# Minibinder variants against a Eubacteriales GNAT acetyltransferase

The target is an acetyltransferase (GNAT) family protein from Eubacteriales.

Target sequence: MSITIYNDCDEQEFINSVRINGLLKHNMKRTNGKLKVPDIEFTNIARNDKGDIVGGVSGSTYLSSLEVEVLWVQEAYRGQKIASRLLEVIEHQAITAGCQIAHLTTYSFQAPLFYQKQGYVICGEVDGFPDDIRLYTLKKQL

Starting minibinder sequence: MKIELKNANILEYDDQTIVVLLFEVDGEFAVHANAKVDKEKEVSYSFSKIDYKINKSYPFGKNDEELREEVEKVIKEYLKKEGLI

This is the structural model for those sequences.
Amino acid sequence: MSITIYNDCDEQEFINSVRINGLLKHNMKRTNGKLKVPDIEFTNIARNDKGDIVGGVSGSTYLSSLEVEVLWVQEAYRGQKIASRLLEVIEHQAITAGCQIAHLTTYSFQAPLFYQKQGYVICGEVDGFPDDIRLYTLKKQL
Amino acid sequence: MKIELKNANILEYDDQTIVVLLFEVDGEFAVHANAKVDKEKEVSYSFSKIDYKINKSYPFGKNDEELREEVEKVIKEYLKKEGLI
Repeated sequence: MSITIYNDCDEQEFINSVRINGLLKHNMKRTNGKLKVPDIEFTNIARNDKGDIVGGVSGSTYLSSLEVEVLWVQEAYRGQKIASRLLEVIEHQAITAGCQIAHLTTYSFQAPLFYQKQGYVICGEVDGFPDDIRLYTLKKQL
Repeated sequence: MKIELKNANILEYDDQTIVVLLFEVDGEFAVHANAKVDKEKEVSYSFSKIDYKINKSYPFGKNDEELREEVEKVIKEYLKKEGLI
């Protein structure tokens, strides 16, 4: 029997065969049933007095850890500690859920100094991007 | 329905207080909630999808209003007990 590799597949077929019945089952077996998908997804938004969204944070938990996936605040609303409040809220959501660590990635042109001020430390980096751009991995003990 | 508060964290800011709460419902489901208390002591609530046991998601997608209402009552009692309202 030969193996052929294709560059197309139905999205649902890939999800079911590779992600769910493949990788997820493997992870559940290796972790004694503790993990099948991210346990919790957290989303928090900031609104102005008009009800407009001016910023937000989202993340998910896995292996008793929080991955912060998105943190953004409109430029006009920066300097008002909105980003730090959003980050603090999602960190406490993770603490309440029993998480022990938070982690994230950020590019050198984004806000690595902001996260360091919030108690994150750089624990890894990827270089080789154009213009000396780097991708940092940061973590914080919760 | 049996609702047990498992953990809570209070975040105090100059203009509002945010309380992050974890509940266990009927010994089977976890409910994560936020309560925001503004300067006028008005409370607003929000809920996250969670799976407390074996990564099962509680189906919060929409019309679980009875559960939300019961959890909100427990949250309000907690806020009064803590002097936040």

Every structure and binding outcome here is computed, not measured.

## The binder's sheet and the target's R85–A97 helix

The predicted outcome of H32N, on binder strand 3, is a gain in binding. Histidine lies against target I40, F42 and A97, while the smaller asparagine reaches only F42. Elsewhere, binder S57 gains a hydrogen bond to the backbone of target E41, and binder N9 trades its hydrogen bond to target T96 for packing, so the benefit may be indirect. This mutant becomes the working design.

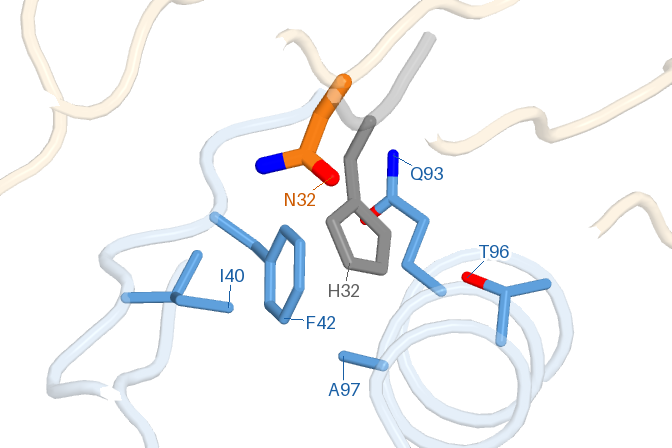
Binder H32N, with the old side chain gray, the new one orange and target I40, F42, Q93, T96 and A97 blue. Throughout, dashed lines are the polar contacts of just the one model drawn; a bond that most other predictions lack is treated as absent in the text.

Once Y13F and N55D are made, on strands 1 and 5, the modelled interaction is undermined. F13 still rests on target R85 but lacks the hydroxyl that bonds to target E88. D55 keeps asparagine's contact with target D39, now putting like charges together. Either swap could be responsible, and neither is kept.

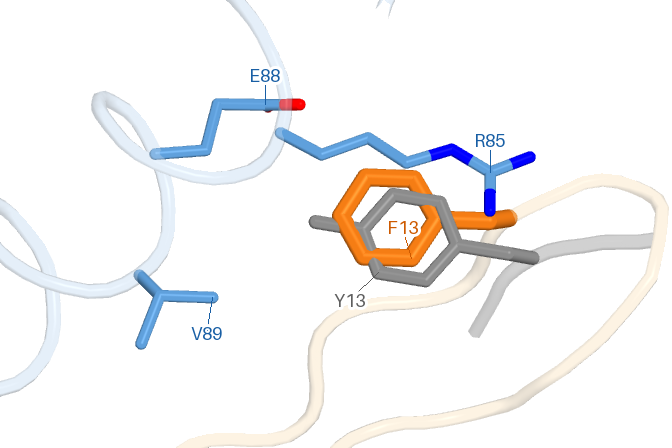
Binder Y13F with target R85, E88 and V89.

The mutant with D15A and Q16N shows greatly reduced predicted binding and is dropped. In the working design, binder loop residue D15 forms a salt bridge with target R85, which binder Q16 grazes from strand 2. The mutant cannot be placed reliably on the target. Losing the charge pair is a plausible cause, though the swaps are not tested separately.

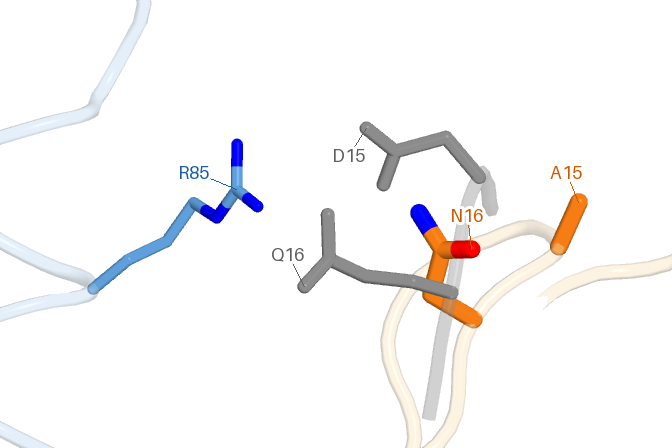
Binder D15A and Q16N with target R85.

Per the model, binding after L22S moves sharply downward, so leucine stays. From strand 2 it leans on target T96, whereas the serine mutant has no dependable docked structure. A small polar side chain probably cannot supply the same hydrophobic bulk.

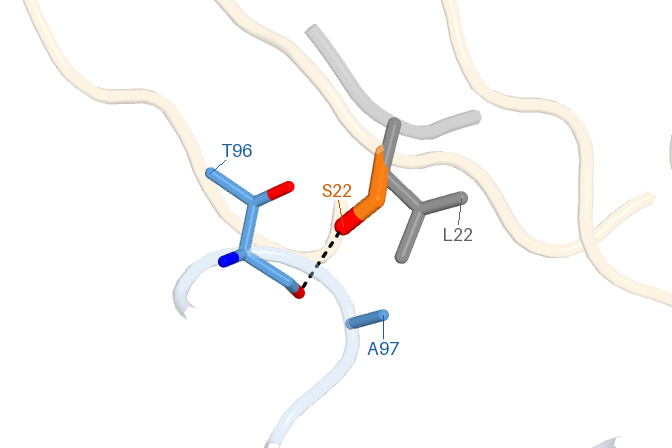
Binder L22S with target T96 and A97.

For N7L, on strand 1, the computed outcome is a loss of binding. Both side chains sit against target T96, but neighboring binder N9 loses its packing there. The site may prefer a polar amide to a hydrocarbon of similar size. N7 is retained.

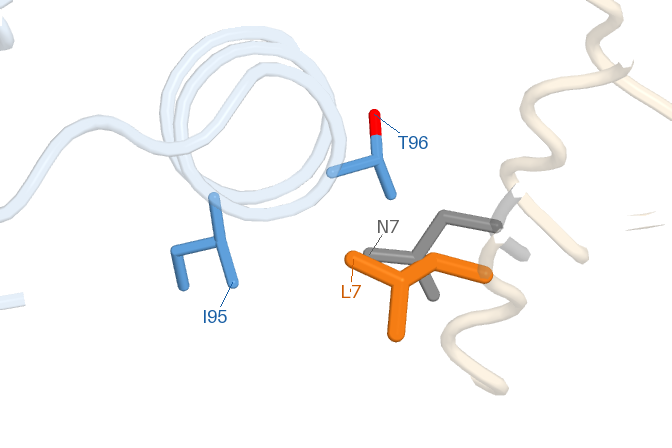
Binder N7L with target I95 and T96.

With A8L in place, the predicted interaction is weakened, and the swap is set aside. Alanine, also on strand 1, just brushes target T96, and leucine makes no consistent target contact. So small a change in contacts does not explain the loss.

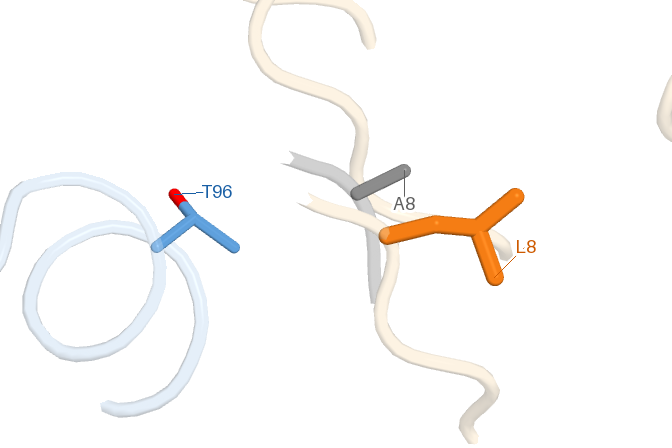
Binder A8L with target T96.

The mutant combining N32H and K36Y on strand 3 shows improved predicted binding and becomes the working design. Restored H32 keeps target F42, adds Q93 and A97, and hydrogen-bonds to the Q93 backbone. Y36 lightly touches target N44, where lysine has no stable partner. Binder N9 and Q16 gain hydrogen bonds to target T96 and R85 respectively, binder V20 shifts from target H92 to T96, and binder I18 eases off target V89. This design differs from the start only by K36Y, which suggests that the tyrosine helps.

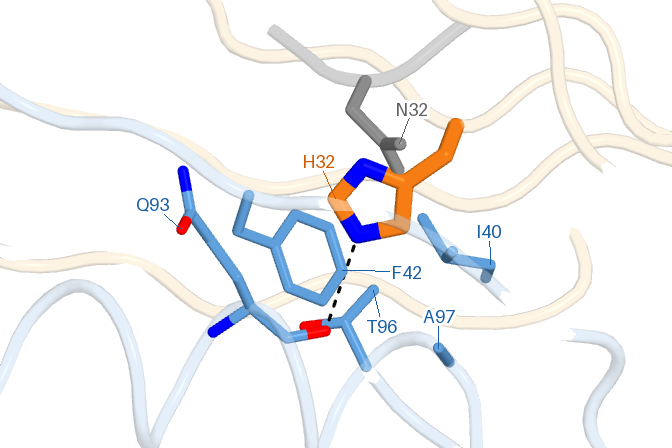
Binder N32H with target I40, F42, Q93, T96 and A97.

Modelled binding after N7Q falls steeply relative to the working design. Binder N7 both contacts target T96 and hydrogen-bonds to its backbone, while the mutant has no trustworthy placement. Glutamine carries the same amide one carbon farther out, perhaps too far for that bond. Asparagine stays.

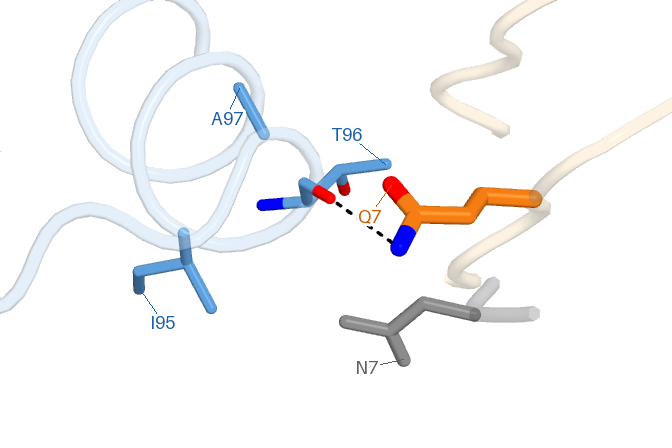
Binder N7Q with target I95, T96 and A97.

The predicted outcome of H32M is no real change in binding. Methionine gives up the hydrogen bond to the target Q93 backbone but keeps contact with F42, Q93 and A97 and adds T96. Binder N55 also gains a hydrogen bond to target D39. These changes may offset one another, and the working design keeps H32.

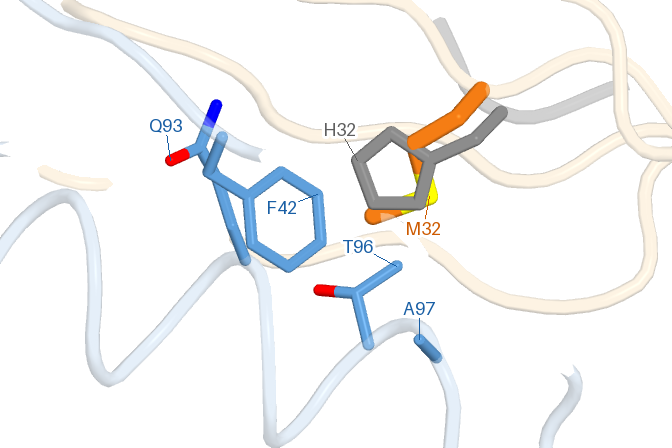
Binder H32M with target F42, Q93, T96 and A97.

## Target R85 and the L24–D39 region

Once Q16K and I54F are made, the modelled interaction is severely undermined, leaving no reliable bound arrangement. Binder Q16 hydrogen-bonds to target R85, and binder loop residue I54 skims target L24. Lysine may repel the arginine, or phenylalanine may crowd the loop. Neither swap is carried forward.

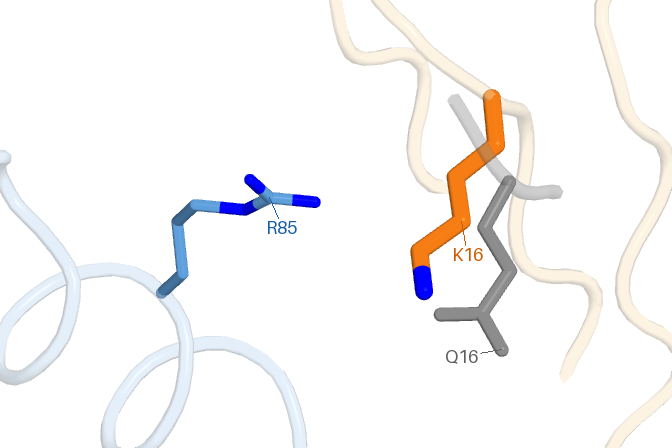
Binder Q16K with target R85.

The N55W mutant shows improved predicted binding and becomes the working design. On strand 5, asparagine rests only against target P38. Tryptophan spreads across target L24, M28, L35, K36, V37 and P38, and its backbone hydrogen-bonds to that of target D39. The broad indole ring appears to suit this largely nonpolar patch, outweighing the contact lost between binder H32 and target A97.

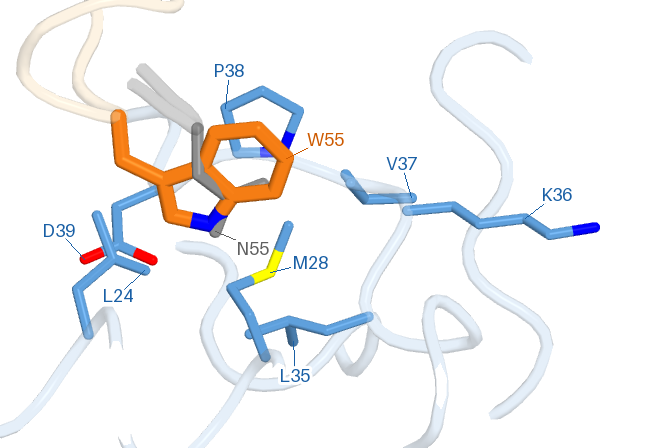
Binder N55W with target L24, M28 and L35 through D39.

Per the model, binding after Q16V moves far downward, and glutamine stays. Valine cannot reproduce its side-chain hydrogen bond to target R85. That is a likely cause, but the mutant's position is too uncertain for new contacts to be read.

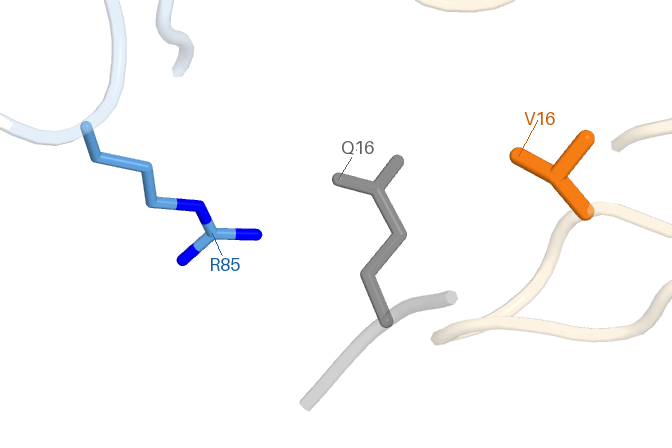
Binder Q16V, laid onto the earlier design's pose, with target R85.

## The central strands, facing the target's helix and I40–N44 strand

The computed outcome of Y13F with V20L is a large loss of binding, and both are dropped. F13 touches target R85 and V89 but loses the hydrogen bond to E88. On strand 2, L20 adds target H92 to valine's contacts with Q93 and T96. Binder S48 gains target F42, yet binder N9 leaves H92, and binder W55 and S57 lose their backbone bonds to target D39. The missing hydroxyl, leucine's shape or both may shift the sheet.

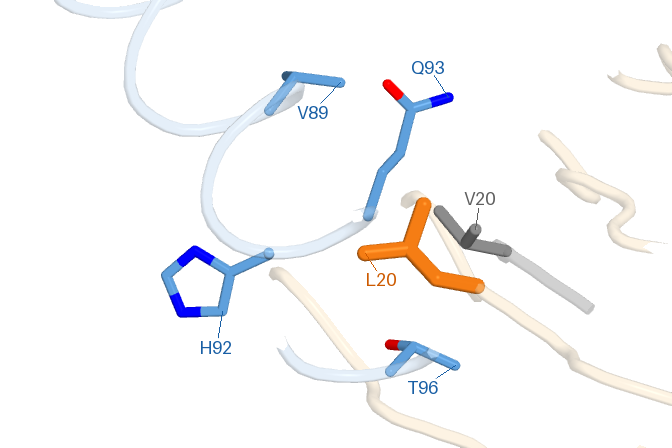
Binder V20L with target V89, H92, Q93 and T96.

With N7Y and H32W together, the predicted interaction is greatly weakened and no convincing complex emerges. Binder N7 and H32 hydrogen-bond to the target backbone at T96 and Q93 respectively. Larger rings probably fit poorly in at least one of these close approaches. Neither swap is kept.

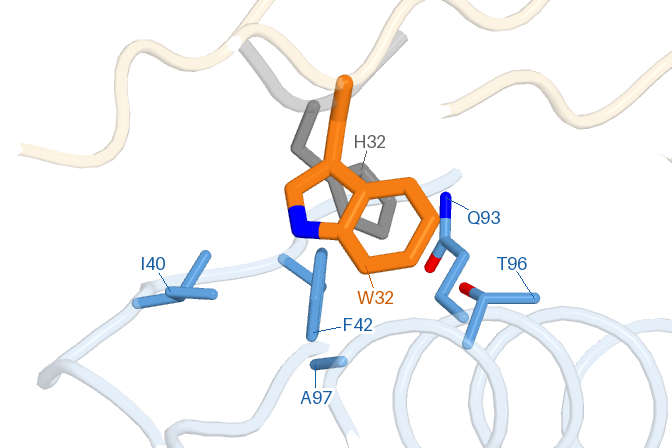
Binder H32W with target I40, F42, Q93, T96 and A97.

The L22G mutant shows much lower predicted binding and is discarded. Leucine now only grazes target T96 and A97, and glycine still grazes T96. However, binder H32 loses its bond and packing with target Q93, and binder Y52 leaves target P38, while H32 gains target A97 and binder S48 gains target F42. Leucine may mainly support the binder's own sheet, which flexible glycine would tend to destabilize.

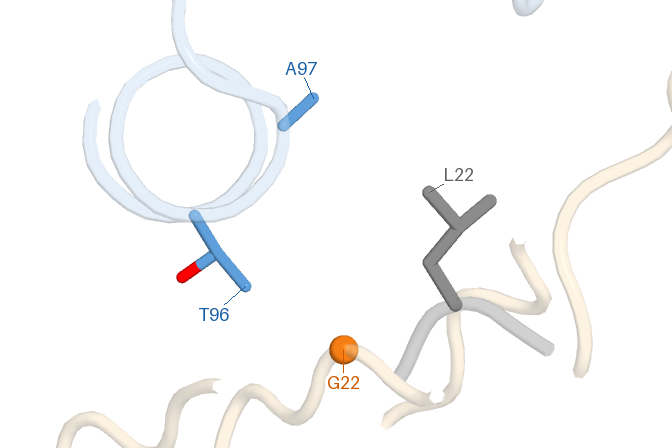
Binder L22G with target T96 and A97.

Modelled binding after L22D and S48D drops sharply, so neither is retained. D22 has only a faint contact with target T96, position 48 on strand 4 has no stable target contact before or after, and binder H32 gains target T96 and A97. These contacts do not account for the loss. Placing charges in nonpolar surroundings might.

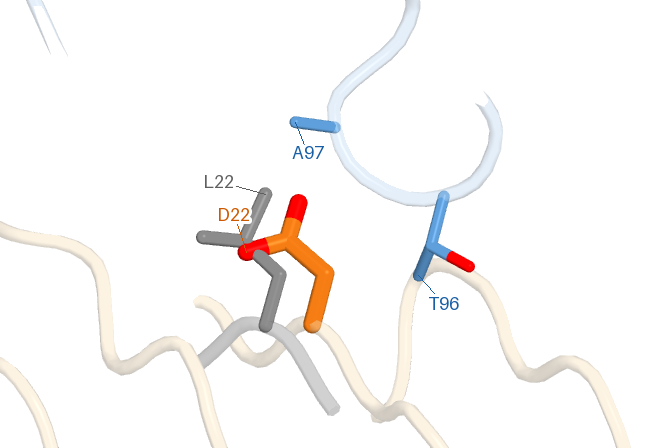
Binder L22D with target T96 and A97.

The predicted outcome of I18V, on strand 2, is a large loss of binding, and isoleucine stays. Both residues make only glancing contact with target V89, so the contacts leave the cost of this small trim unexplained.

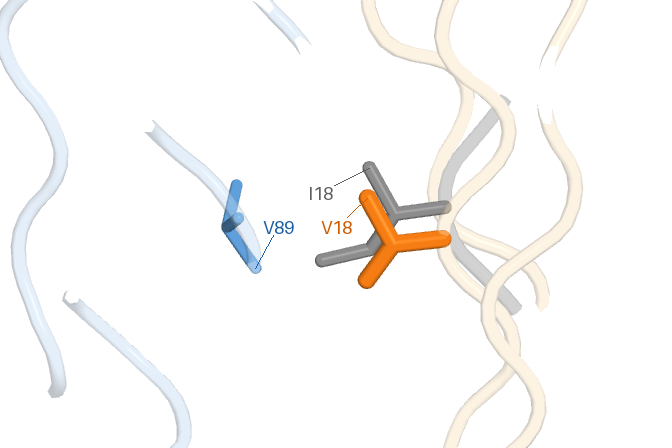
Binder I18V with target V89.

Once Y36L is made, the computed interaction is badly undermined. Leucine loses tyrosine's light touch on target N44. Binder N34 gains a hydrogen bond to N44, but binder H32 loses its bond to the target Q93 backbone and binder W55 leaves target L24. Tyrosine, which is kept, may help set how the whole sheet sits.

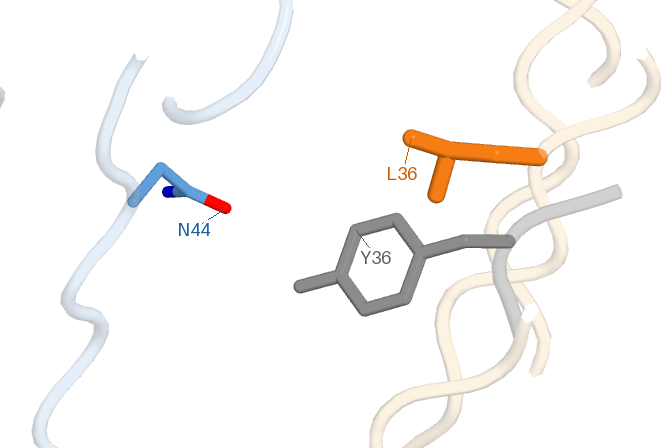
Binder Y36L with target N44.

The mutant with V20I and S48I shows improved predicted binding and becomes the working design. I20 keeps target Q93 and T96 and adds H92, while I48 lies on target I40 and F42, where serine has no lasting contact. Binder N34 gains packing against target Q93, and binder S57 replaces W55 in bonding to the target D39 backbone. Isoleucine is nonpolar and favors strands, so it plausibly suits both sites, but the credit cannot be divided.

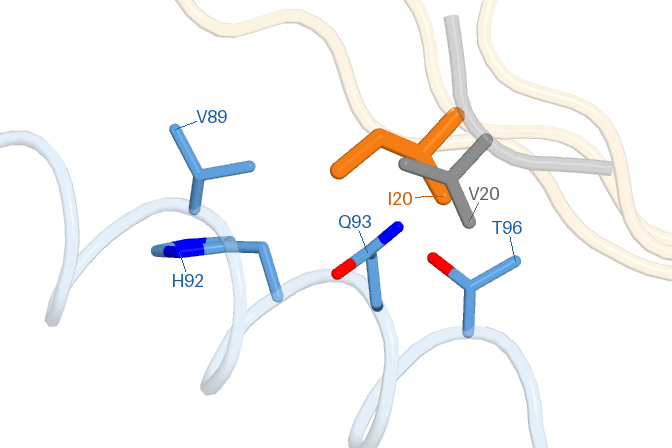
Binder V20I with target V89, H92, Q93 and T96.

## The whole interface

This last mutant is the best of the series. It differs from the start by V20I, K36Y, S48I and N55W, has a confidently modelled interface, and is predicted to bind far better.

Final minibinder sequence: MKIELKNANILEYDDQTIVILLFEVDGEFAVHANAYVDKEKEVSYSFIKIDYKIWKSYPFGKNDEELREEVEKVIKEYLKKEGLI

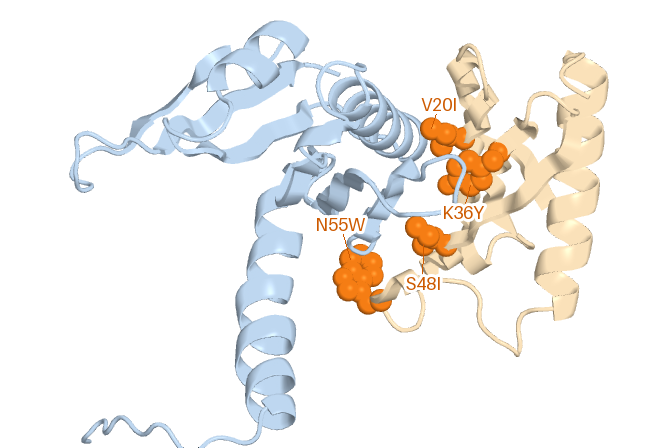
The final complex, with the target pale blue, the binder pale orange and side chains that differ from the start as orange spheres.

Along the target helix, the predictions favor nonpolar packing flanked by well-placed polar groups. At one end, binder D15 offers an acid to target R85, and binder Y13 a hydroxyl to target E88. At the other, the short amides of binder N7 and N9 bond to target T96, while binder H32 and N34 bond to target Q93. Between them, binder L11 and I20 cover the surface around target V89 and H92. Binder position 32 has some latitude, with asparagine favored in the starting background and methionine neutral in a later one.

On the target's L35–F42 stretch, the predictions favor substantial nonpolar side chains: binder I48 and I50 around target I40, and binder Y52 and W55 over target V37 and P38. Binder S57 adds a hydrogen bond to the target D39 backbone.

The predictions also favor keeping binder Q16, I18, L22 and Y36, although their direct contacts are modest. They disfavor larger side chains at binder positions 7 and 8, and smaller ones at 18, 22 and 36. Mutants that remove the Y13 hydroxyl or the D15 charge, or put a like charge beside target D39 or R85, also fare worse in the model, although each of those swaps is seen only alongside another.